The surface this binder covered on small ribosomal subunit protein uS15, from Endomicrobium trichonymphae, was mostly helical, with aromatic and aliphatic side chains lying among lysines and arginines. The binder was a 92-residue minibinder that met this surface with its third and fourth helices and the loop between them.

Target sequence: MTFEKKTVVDQFKVHATDTGSSEVQIAILTTRIKYLSDHFKKFPKDFASRVGFLKMIGQRRQLLDYLKKYNKDSYSSLIKRLYLRK

Starting binder: GISPRILRIMRRILRDGEEGRVDLEGFIRSAIRVLRRAARDRSATPRQRRLARLLLRQYRLAAEISQSIIDPDILQRFLIRFHAADIAELAQ

Structures and binding effects here are all model predictions, and experiments might show something different. Each mutant carried one change to the current lead, the best design up to that point, and was compared with it.

## Mutant 1: F82Y

Carrying F82Y, the binder formed a weaker predicted interaction with the target than the starting design did. In helix 4, Phe82 had rested against target Phe40 and Arg50, with its backbone hydrogen-bonded to that arginine. Tyrosine adds only a hydroxyl, which may have been hard to accommodate, but the mutant could not be placed reliably enough to tell.

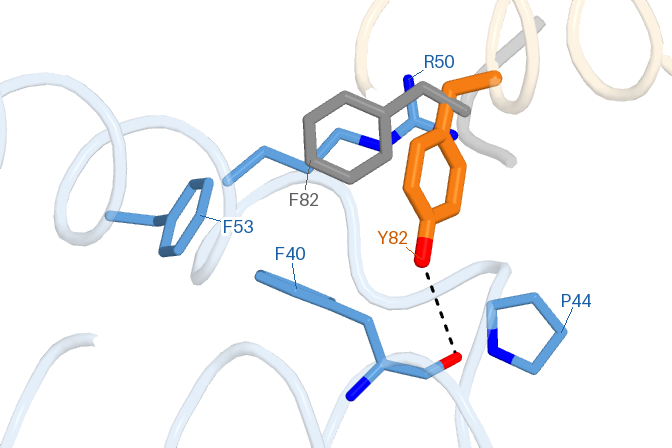
F82Y, with the old side chain in gray, the new one in orange, and target Phe40, Pro44, Arg50 and Phe53 in blue. These views use one predicted model apiece and draw its polar contacts as dashes; a bond that most other predictions lack is treated as absent in the text.

## Mutant 2: I74F

The I74F form was predicted to grip the target more tightly. Ile74, in helix 4, had made no lasting contact, whereas phenylalanine reached target Ile33 and Phe53, suggesting that the larger ring filled a hydrophobic gap. The backbone of binder Ser68 also gained a hydrogen bond to target Arg61. This mutant became the current lead.

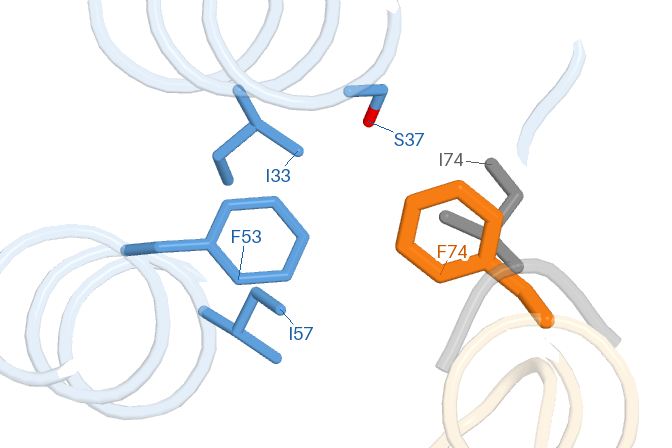
I74F beside target Ile33, Ser37, Phe53 and Ile57.

## Mutant 3: F82D

F82D seemed to diminish predicted affinity sharply. In the current lead, Phe82 lay against target Phe53 as well as Phe40 and Arg50. No dependable bound structure emerged with aspartate, but replacing a large ring with a short, charged group beside aromatic residues probably sacrificed packing and was costly to shield from water.

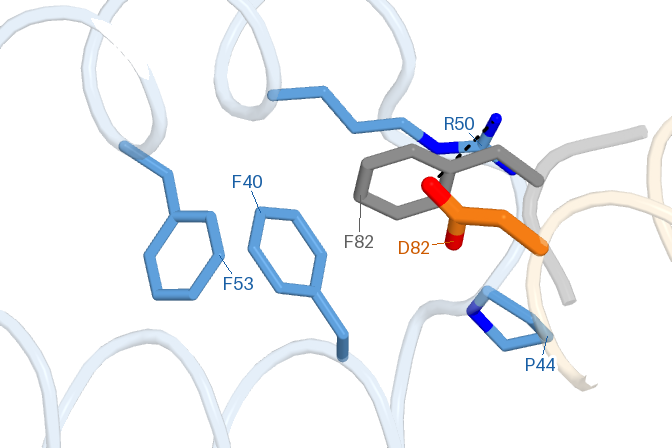
F82D among target Phe40, Pro44, Arg50 and Phe53.

## Mutant 4: L75Y

The computed effect of L75Y on binding was strongly negative. Leu75, in helix 4, had only grazed target Leu54 and Ile57, and the mutant's placement was uncertain. Such light contacts did not explain so large a loss, though there may have been too little room for tyrosine.

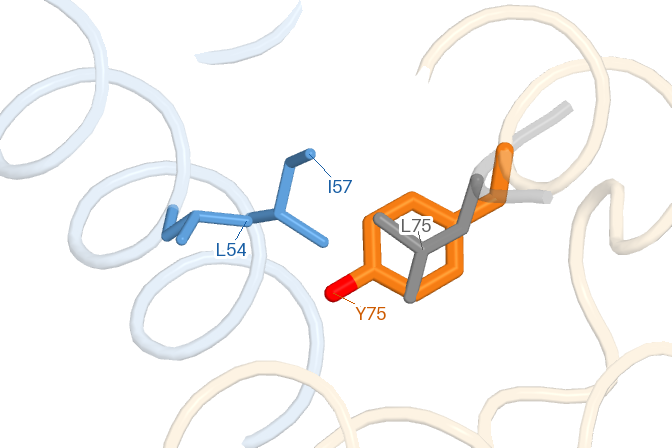
L75Y near target Leu54 and Ile57.

## Mutant 5: Q58G

Put simply, Q58G made the binder stick less tightly in the model. From helix 3, Gln58 had hydrogen-bonded to target Arg50 and the backbone of Phe47 while leaning on Arg50 and Val51. Glycine merely brushed target Val51 and Leu54, and binder Phe74 lost touch with target Ile33. The missing hydrogen bonds likely mattered, and glycine can also loosen a helix.

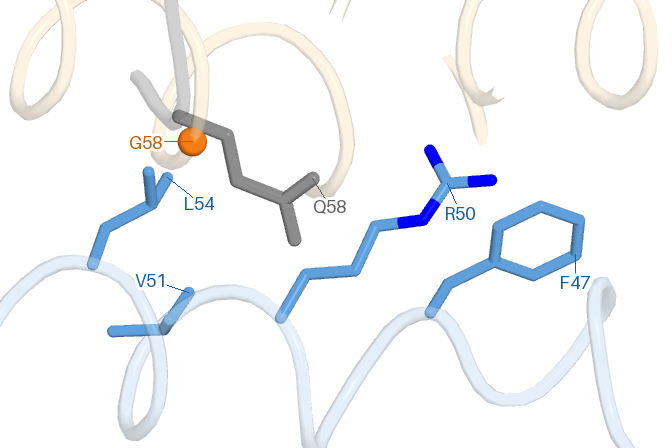
Q58G with target Phe47, Arg50, Val51 and Leu54.

## Mutant 6: D73Q

With D73Q, the binder's predicted interaction roughly matched that of the current lead. Asp73, in helix 4, had scarcely reached target Lys86, while glutamine formed a hydrogen bond to it. That bond may simply have offset the loss of a negative charge near the lysine. The change was not kept.

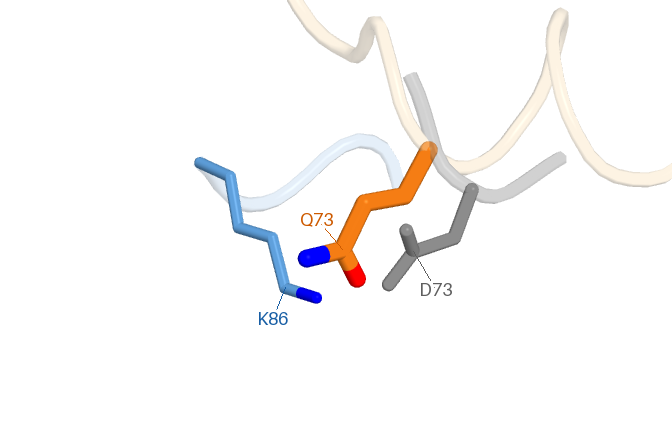
D73Q next to target Lys86.

## Mutant 7: F74L

The F74L form was expected to grip the target less tightly. Leucine gave up the ring's contacts with target Ile33 and Phe53 and only skimmed Arg60. In this version of the binder, being hydrophobic was apparently not enough without the reach of phenylalanine.

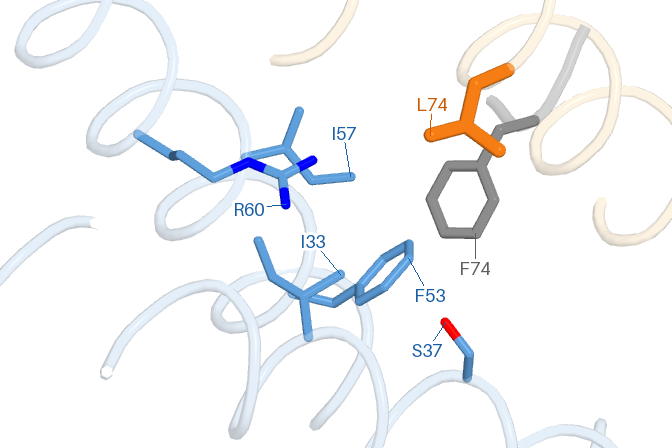
F74L with target Ile33, Phe53 and Arg60.

## Mutant 8: F82L

F82L appeared to lower computed affinity. Leucine sat against target Pro44 and Arg50, but lacked the ring's contacts with Phe40 and Phe53 and the backbone hydrogen bond to Arg50. Binder Phe78 also parted from target Ser37. A flat ring probably suited these aromatic neighbors better than a branched side chain.

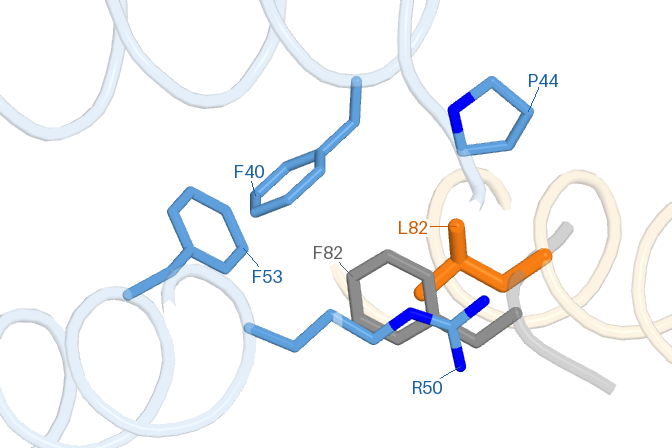
F82L beside target Phe40, Pro44, Arg50 and Phe53.

## Mutant 9: D86W

The effect of D86W on predicted binding was large and negative. Asp86, in helix 4, had formed a salt bridge with target Arg50. Tryptophan could not supply that charge, and its bulk may have crowded the site, although the mutant gave no trustworthy complex to inspect.

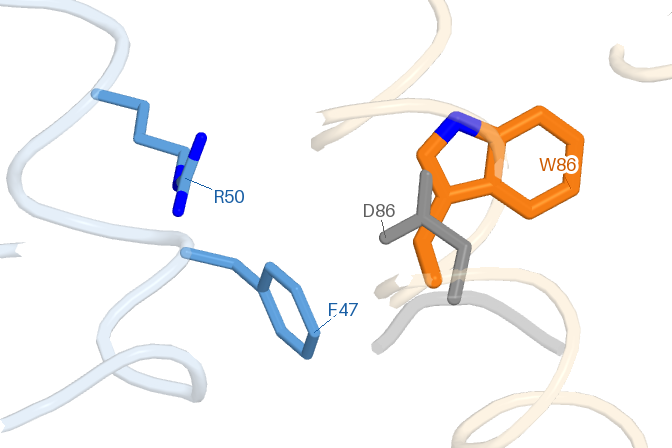
D86W near target Phe47 and Arg50.

## Mutant 10: F74V

In short, F74V made the modelled binder stick less tightly. Like leucine before it, valine lost target Ile33 and Phe53 and made only glancing contact with Arg60. It was presumably too short to span the gap, so Phe74 stayed.

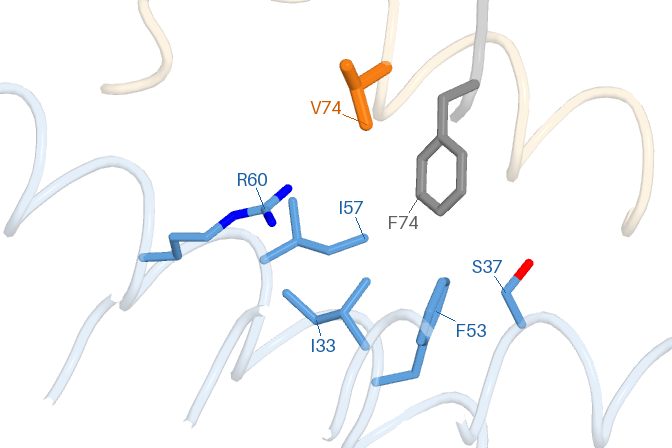
F74V with target Ile33, Phe53 and Arg60.

## Mutant 11: S68G

Carrying S68G, the binder formed a far stronger predicted interaction than the current lead did. This loop position lost its backbone hydrogen bond to target Arg61, keeping only faint contact. Nearby, however, binder Ile70 left Arg61 and gained target Ile79 and Leu84, while binder Ile65 picked up target Ile57. Glycine allows backbone angles that other residues resist, which may have let these hydrophobic neighbors settle in. The current lead became I74F/S68G.

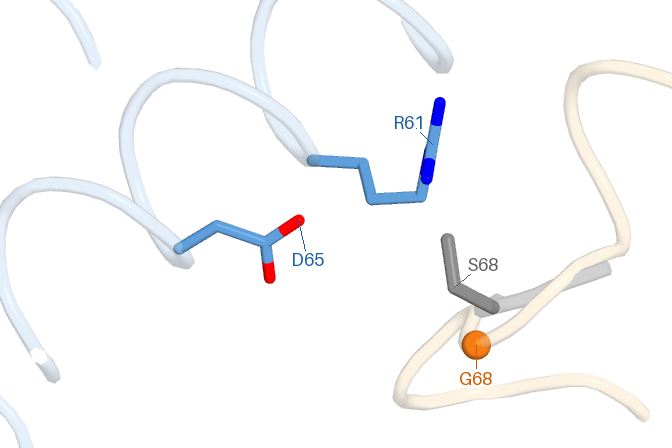
S68G beside target Arg61 and Asp65.

## Mutant 12: L54I

The L54I form gripped the target about as tightly in the predictions. The binder's Leu54, in helix 3, had lightly touched target Phe47, and isoleucine made no consistent contact. There was seemingly little to lose here, and the change was set aside.

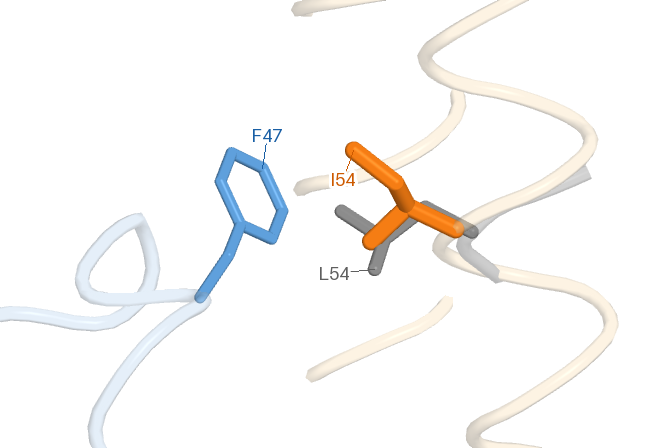
Binder change L54I near target Phe47.

## Mutant 13: F78V

F78V seemed to enhance predicted affinity greatly. In helix 4, Phe78 had pressed against target Ser37, Phe40 and Phe53, of which valine kept only Phe53. Elsewhere, binder Ala62 gained target Leu54, binder Ile69 gained target Arg61, and binder Phe74 reached target Ser37. Binder Gln58 and Ile65 lost target Val51 and Leu54, respectively.

One reading is that the bulky ring had kept the surrounding interface from seating well. The current lead became I74F/S68G/F78V.

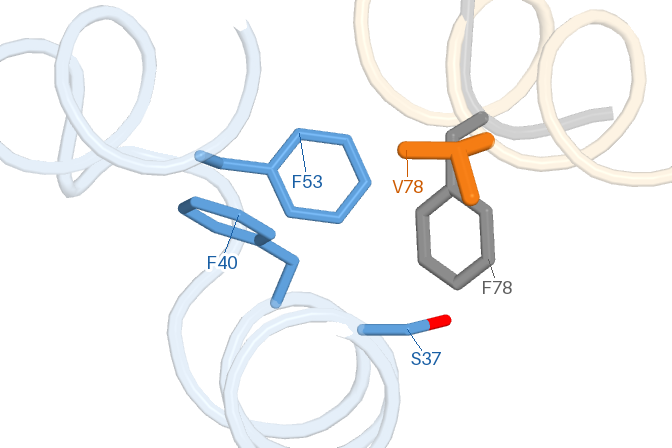
F78V with target Ser37, Phe40 and Phe53.

## Mutant 14: D86I

The modelled effect of D86I on binding was negative. The salt bridge to target Arg50 dwindled to a light touch, binder Gln58 lost its hydrogen bond to the same arginine, and binder Ile69 left target Arg61. New packing elsewhere against target Phe47, Val51 and Leu54 apparently could not make up for the missing charge pair.

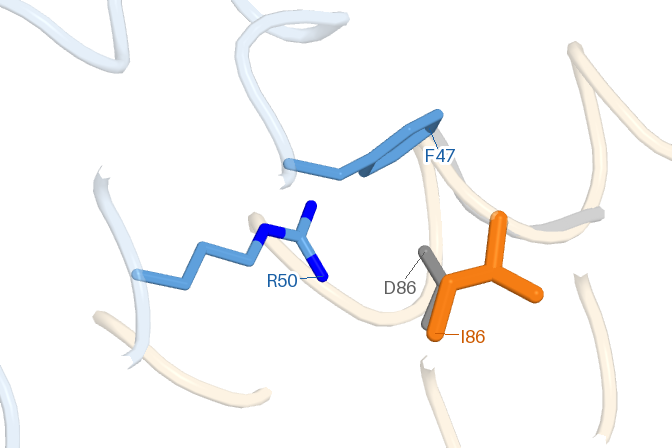
D86I beside target Phe47 and Arg50.

## Mutant 15: A88E

Put simply, A88E left the binder sticking much as before in the model. Ala88, in helix 4, had no stable partner, whereas glutamate formed a salt bridge with target Lys45. Charge pairs at an interface's edge compete with water, which could explain the lack of benefit. Alanine was retained.

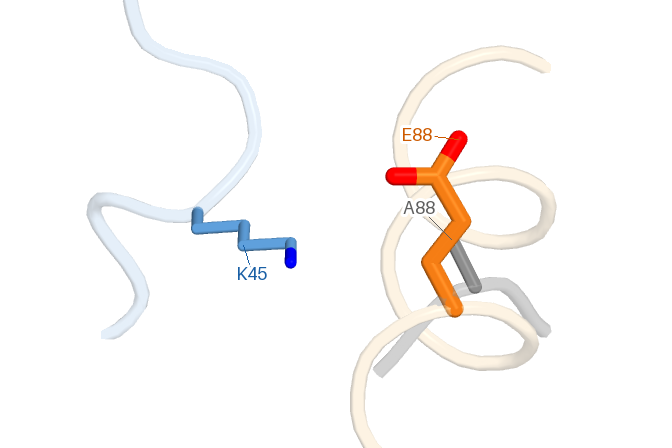
A88E next to target Lys45.

## Mutant 16: F74L alongside Gly68 and Val78

With F74L, the binder's predicted interaction this time about matched that of the current lead. Leucine held on to target Phe53 but lost Ile33 and Ser37. Binder Leu54, Ile69 and Val78 gained target Phe47, Ile57 and Ser37, respectively. Meanwhile, binder Gln58 lost its hydrogen bond to the target's Phe47 backbone, and binder Phe82 lost both target Phe53 and its backbone bond to Arg50.

These shifts may have balanced out, suggesting that the need for a ring at position 74 depended on the rest of the binder. The change was not carried forward.

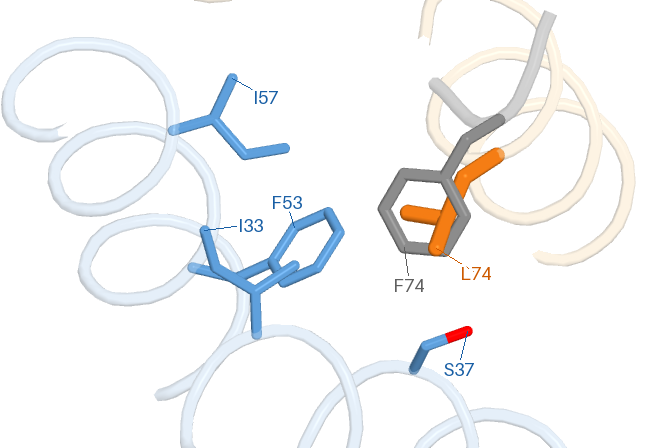
F74L among target Ile33, Ser37, Phe53 and Ile57.

## What this target wants from a binder

The best design was I74F/S68G/F78V, predicted to bind far better than the start, with a confidently modelled interface.

Final binder: GISPRILRIMRRILRDGEEGRVDLEGFIRSAIRVLRRAARDRSATPRQRRLARLLLRQYRLAAEISQGIIDPDFLQRVLIRFHAADIAELAQ

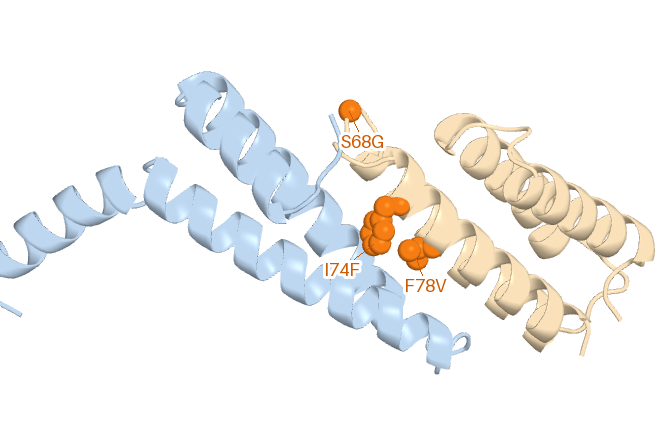
The final complex, with the target in pale blue, the binder in pale orange and the side chains that differ from the start as orange spheres.

The predictions favored surrounding target Arg50 with complementary binder chemistry: a negative charge at position 86, a hydrogen-bonding glutamine at 58, and a phenylalanine at 82 that also met target Phe40 and Phe53. Every replacement tried at these positions weakened predicted binding.

Around target Phe53, they favored a small hydrophobic residue at binder position 78 and a larger one at 74. Phenylalanine was the dependable choice at 74, with leucine matching it only once Gly68 and Val78 were present. In the binder's loop, they preferred glycine at 68, with Ile65 and Ile70 lying against hydrophobic target residues on either side.

The choices to avoid, by these predictions, were above all aspartate at binder position 82, tyrosine at 75 and tryptophan at 86. Extra polar links from positions 73 and 88 to target lysines brought no clear benefit. The largest predicted gains came from smaller side chains that gave up contacts of their own while their neighbors found new ones.